Designing a minibinder for ribosomal protein uS11

The target is small ribosomal subunit protein uS11 from Berkelbacteria bacterium.

Target sequence: MAPTSSKKTKKHIKLPKARVYIHTSFNNTIITITDLNGNAYGFASAGTCGYKGTRKATPYAATVTANAIIDKLKNFGTNEIEIYISGVGVGRDTALRAFANSGLTIAAIKDRTPIAFNGPRPKKPRRV

Starting binder: QYLFPERVRVAGRRFRLPLDLPSSSRELRRRIRRIVRRNSGDLAAFFVDIMRLARSNGLRIVLRRLPQ

A model of the two together, with the target as the first chain:
Amino acid sequence: MAPTSSKKTKKHIKLPKARVYIHTSFNNTIITITDLNGNAYGFASAGTCGYKGTRKATPYAATVTANAIIDKLKNFGTNEIEIYISGVGVGRDTALRAFANSGLTIAAIKDRTPIAFNGPRPKKPRRV
Amino acid sequence: QYLFPERVRVAGRRFRLPLDLPSSSRELRRRIRRIVRRNSGDLAAFFVDIMRLARSNGLRIVLRRLPQ
Repeated sequence: MAPTSSKKTKKHIKLPKARVYIHTSFNNTIITITDLNGNAYGFASAGTCGYKGTRKATPYAATVTANAIIDKLKNFGTNEIEIYISGVGVGRDTALRAFANSGLTIAAIKDRTPIAFNGPRPKKPRRV
Repeated sequence: QYLFPERVRVAGRRFRLPLDLPSSSRELRRRIRRIVRRNSGDLAAFFVDIMRLARSNGLRIVLRRLPQ
């Protein structure tokens, strides 16, 4: 019996209420978990779920990404989420459906899609 | 910030729809009521349909769950 070695580290953080940020683009789906203060607790993307290239922009990739986040939320003991959804990607509806069917209570859904600047030239990537 | 005063019930949950609606948007309110009726037992279908309607009409904040 060694006091310093007998204390088991808890294997899961408890996060009963969470925010879920769903960002869909034509190229990808990225979903982030935060607490109500905005501190990050995890994320998943089509890339972290093993998709590459154009396959990241599919509804199926969005479903797998959402399910990965749902599993993380359940491991955190989450009961309730607020969804912040942005973007116009093909996986938007599919990801939302996955969260709605997950058994988690959806406390709010908010669309945070950035308002495009009317009449702008395409942005160039910074190279220099 | 304009709030749509309608409270709706879907799959045993109550929601307030704090949409930024112009006061003259009777047709949009009727379409929201139709979505609620059509999806009364199906939260997933309700959320998808309401978010599609909100997006196609330029609405930013769609719904908030009410306490039981």

All structures and outcomes here are computed predictions, and none has been confirmed by experiment.

1. Problem: With the starting binder as the reference, what does F47R/R60V/R64F do? Solution: Predicted affinity decreases sharply, and the variant cannot be placed reliably. In the reference, helical F47 rests against target L96, A100, I106 and I109, a hydrophobic patch that probably suits arginine poorly. Binder R60 meets target I115, while R64 only grazes the surface.

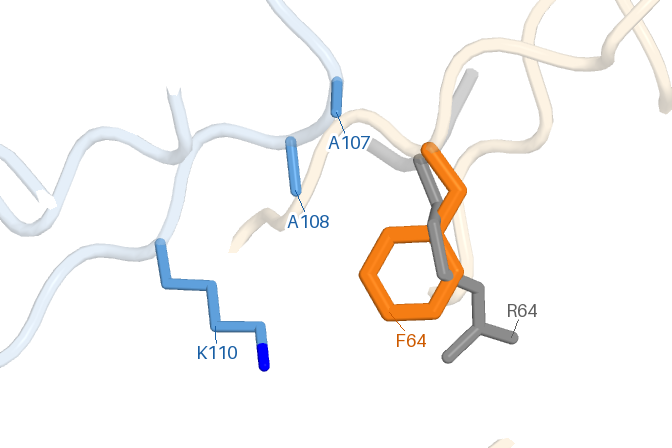
R64F on the reference pose, with the old side chain gray, the new one orange, and target A107, A108 and K110 blue. Dashes in these pictures mark polar contacts in a single prediction; the text goes by what most predictions agree on, which may be fewer bonds.

2. Problem: How does S24V/N57V/L63I compare? Solution: It scores above the reference and replaces it. Binder strand residue 63 keeps its backbone hydrogen bond to target I109 and now packs against it too. Positions 24 and 57 make no lasting target contact, but their contribution cannot be separated out.

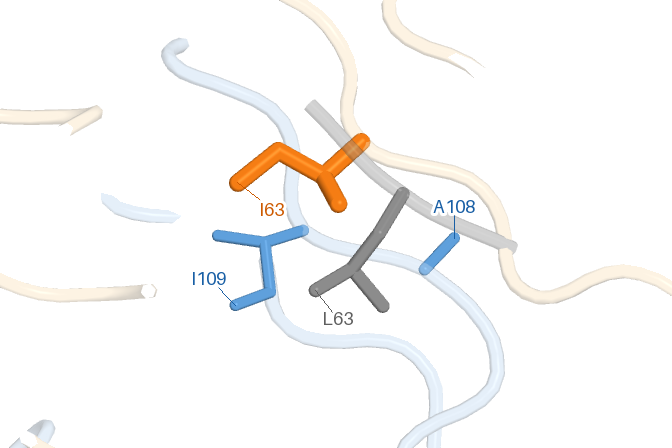
L63I beside target A108 and I109.

3. Problem: What follows from F47L/R55T/I63L? Solution: It is predicted to impair binding. The smaller L47 reaches only I109 of the target's hydrophobic patch, a plausible cost. Binder residue 55 trades a hydrogen bond to the target's G87 backbone for one to R92, and L63 loses its packing against target I109.

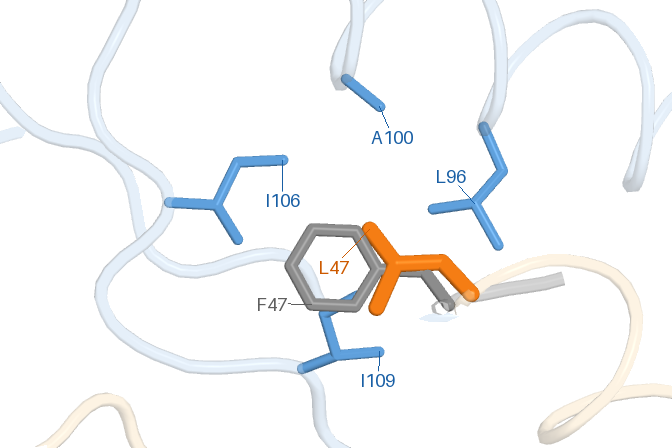
F47L with target L96, A100, I106 and I109.

4. Problem: What is the effect of R16E/L17I/S23R? Solution: Predicted affinity increases, making this the reference. None of these strand and loop positions touches the target consistently, before or after, so direct contacts do not explain the gain.

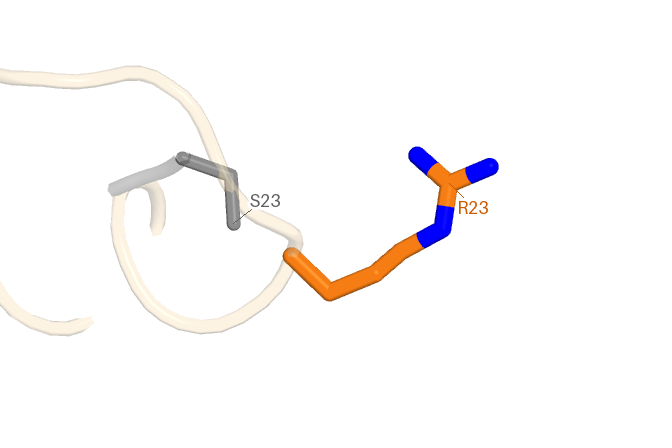
S23R, with the old binder laid onto the new pose and no target residue close enough to draw.

5. Problem: How does M51H/I63V/R65M fare? Solution: It is expected to be a much weaker binder, with no dependable pose. The reference's helical M51 lies against target I109 and D111, where a rigid, polar histidine may fit badly. The other mutations could disturb strand packing against target T105, A107 and I109.

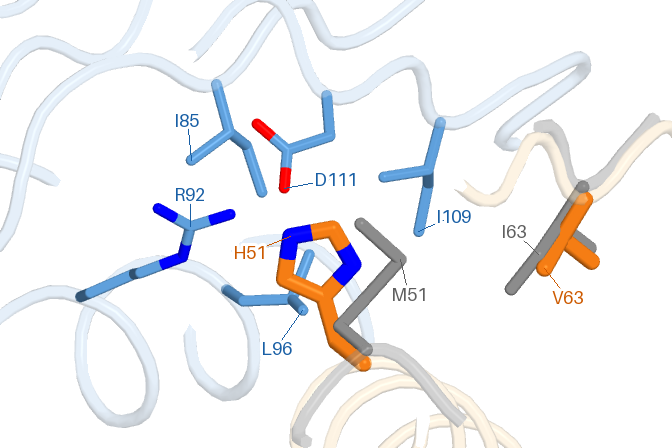
M51H/I63V with target I85, R92, L96, I109 and D111.

6. Problem: What happens with A44I/R60A/R64V? Solution: It scores far below the reference, and its placement is uncertain. Helical A44 sits against target R97, where isoleucine might crowd. Alanine also removes the R60 side chain, from a loop residue that contacts target D111 and I115 and hydrogen-bonds to the T113 backbone.

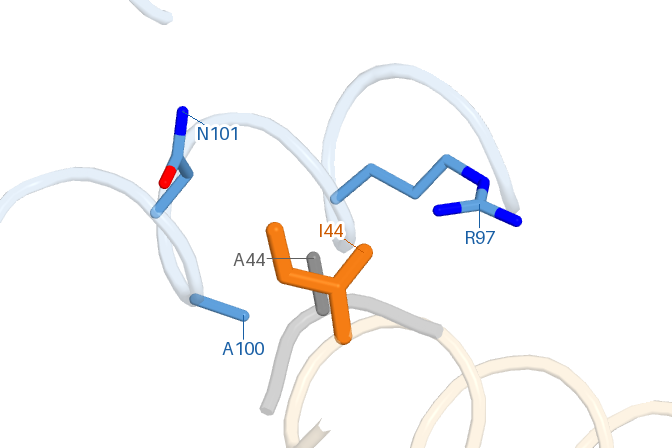
A44I near target R97, A100 and N101.

7. Problem: Where does M51L/V62L/R64E stand? Solution: It scores below the reference. Binder residue 51 exchanges target D111 for L96 while keeping I109. L62 still meets target K110, and residue 64 stays peripheral. Branched leucine may fit less well than flexible methionine, though the contacts leave the cause open.

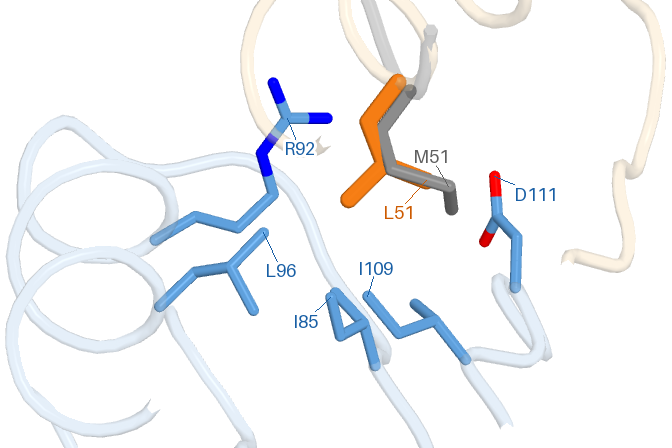
M51L among target I85, L96, I109 and D111.

8. Problem: What does F47L/R55Y/R64E do? Solution: Predicted affinity decreases. L47 again gives up target L96, A100 and I106, suggesting that leucine cannot cover what the aromatic ring does. Y55 keeps contact with target V88 but loses R92, while E64 only brushes the target.

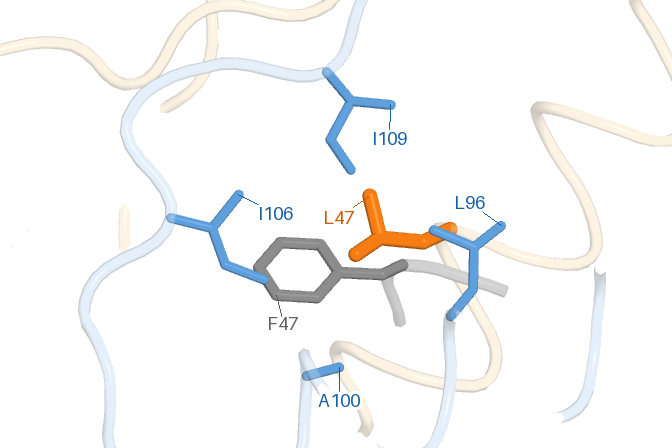
F47L beside target L96, A100, I106 and I109.

9. Problem: How does I61K/I63L/R65H compare? Solution: It is predicted to improve binding and becomes the reference. L63 packs against target A108 as well as I109, and H65 retains the backbone bond to target A107, although K61 loses the one to target D111. Binder M51 shifts from target I109 to I85 and L96. This repacking may help, but no single mutation can take the credit.

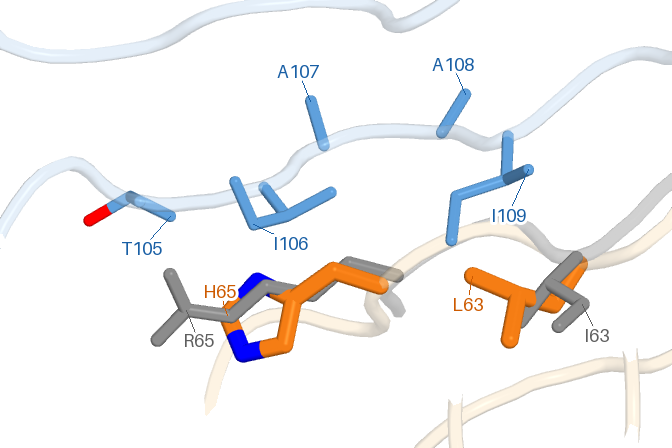
R65H/I63L along target T105 to I109.

10. Problem: What comes of L28V/M51L/R60S? Solution: The variant is expected to be a weaker binder. S60 preserves backbone pairing with target D111 but loses arginine's additional hydrogen bonds to the target backbone at D111 and T113. That loss may matter, since L51 retains methionine's partners and position 28 makes no stable contact.

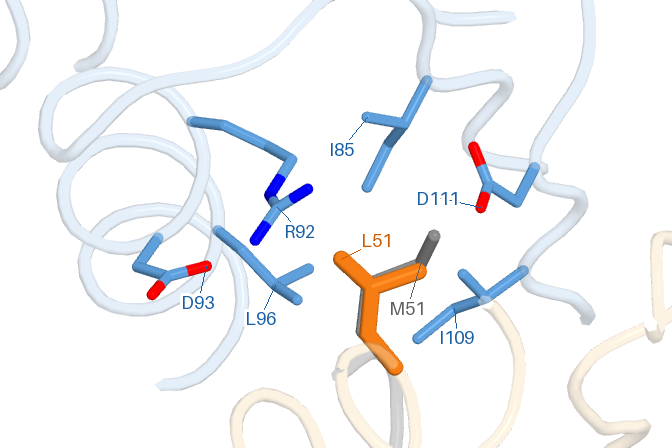
M51L with target I85, R92, L96 and D111.

11. Problem: How does L59E/R60S/K61I fare? Solution: It is predicted to be severely damaging. S60 now loses even the backbone pairing with target D111, and all three loop residues only skim the target. Binder R55 also loses its bond to target G87, suggesting that the disturbance spreads to the helix.

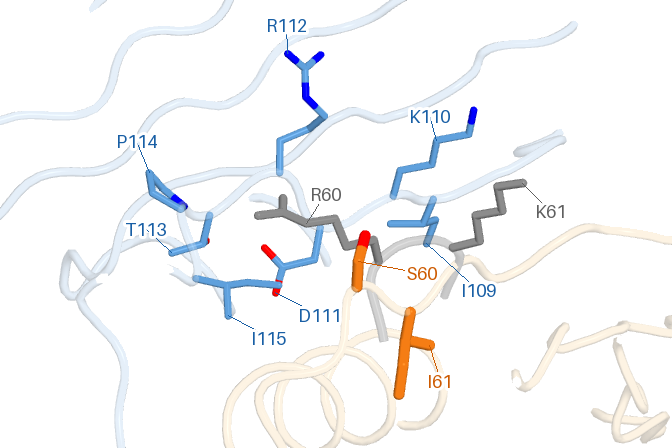
R60S/K61I opposite target I109 to I115.

12. Problem: What is the effect of A45N/R60Y/K61I? Solution: Predicted affinity decreases greatly. N45 gains a hydrogen bond to target R97, but Y60 merely leans on target D111 and I115, without arginine's hydrogen bonds. Binder V62 also loses its backbone bond to target I109. The new contacts apparently cannot offset these losses.

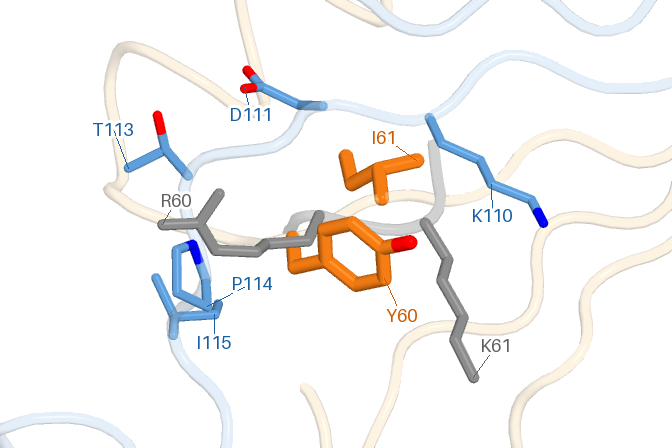
R60Y/K61I near target D111, T113 and I115, with the old binder laid onto the new pose.

13. Problem: Where does F47Q/V48I/R52N stand? Solution: It scores far below the reference. Polar Q47 retains only I109 of the target's hydrophobic patch. N52 replaces a salt bridge to target D93 with hydrogen bonds to R92 and D93. Either change could outweigh the contact I48 adds with target L96.

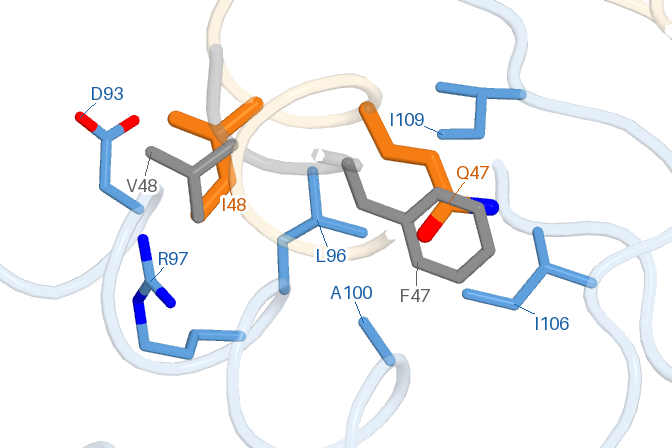
F47Q/V48I with target D93, L96, R97 and I109.

14. Problem: What happens with P5R/V24I/L63I? Solution: These mutations are predicted to impair binding. I63 loses target A108, while positions 5 and 24 still lack stable contacts. L63I is also part of the gain in variant 2, so its effect may depend on its surroundings, or the accompanying mutations may decide the outcome.

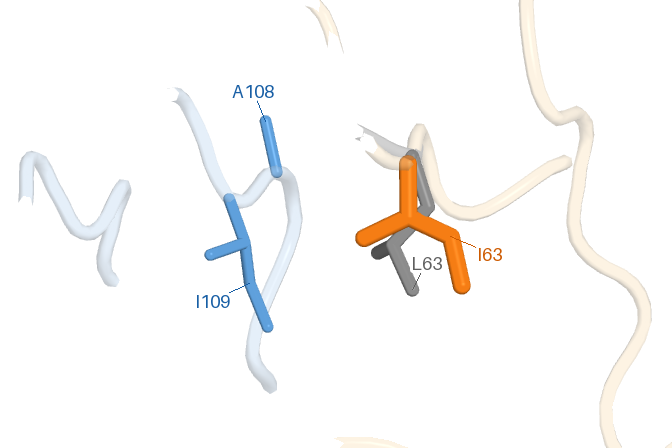
L63I next to target A108 and I109.

15. Problem: What follows from F47L/V48T/L63I? Solution: A much weaker binder is expected. L47 loses target A100 and I106, I63 loses target A108, and T48 hydrogen-bonds to target R97 instead of packing against it. Reduced nonpolar contact across both helix and strand is a likely explanation.

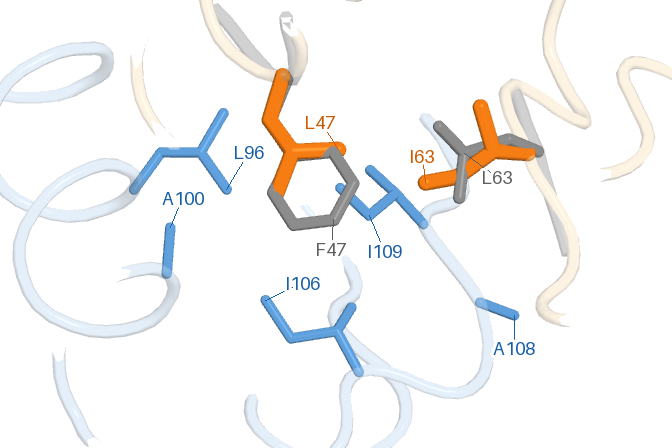
F47L/L63I with target L96, A100, I106, A108 and I109.

16. Problem: How does R60T/V62L/H65Q compare? Solution: Predicted affinity decreases steeply. All three positions keep their backbone pairing, but T60 lacks arginine's extra bonds to target D111 and T113, and Q65 stops packing against target A107. Backbone pairing alone therefore seems insufficient.

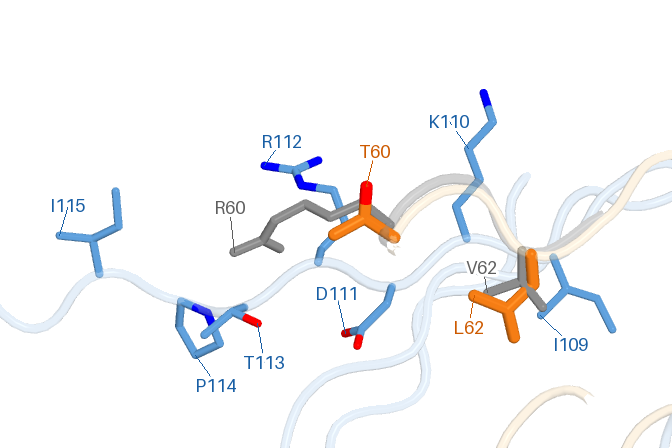
R60T/V62L along target I109 to I115.

The best design is variant 9, which carries R16E/L17I/S23R/S24V/N57V/I61K/R65H, with position 63 back to leucine. It is expected to be a much stronger binder than the starting design, and its interface is predicted with confidence.

Final binder: QYLFPERVRVAGRRFEIPLDLPRVSRELRRRIRRIVRRNSGDLAAFFVDIMRLARSVGLRKVLRHLPQ

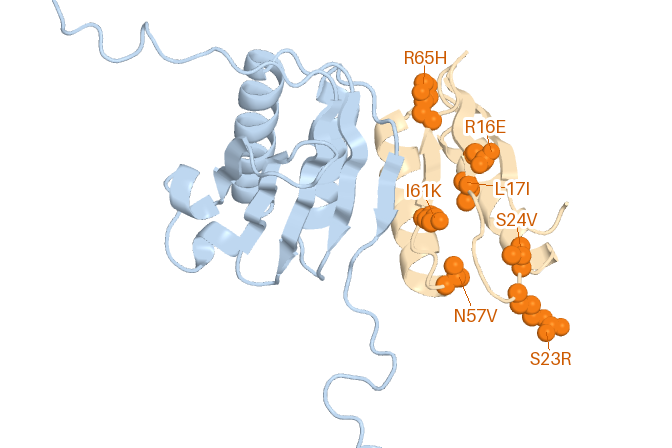
The final complex, with the target pale blue, the binder pale orange, and side chains that differ from the start as orange spheres.

The predictions favor a binder helix that covers the target's hydrophobic patch, with aromatic F47 against target L96, A100, I106 and I109, and flexible M51 against target I85 and L96. Small, nonpolar A44 and V48 flank target R97, while binder R52 and R55 form salt bridges to target D93 and D111, respectively.

They also favor a strand paired with the target backbone at A107 and I109, supported by hydrophobic binder side chains at 62 and 63 and the ring of H65. In the preceding loop, long R60 supplies hydrogen bonds to the target backbone at D111 and T113.

The changes to avoid are smaller or polar residues at binder position 47 and replacements of M51, R55 or R60. Every such variant scores below its reference, although each carries other mutations too, so these preferences remain inferences.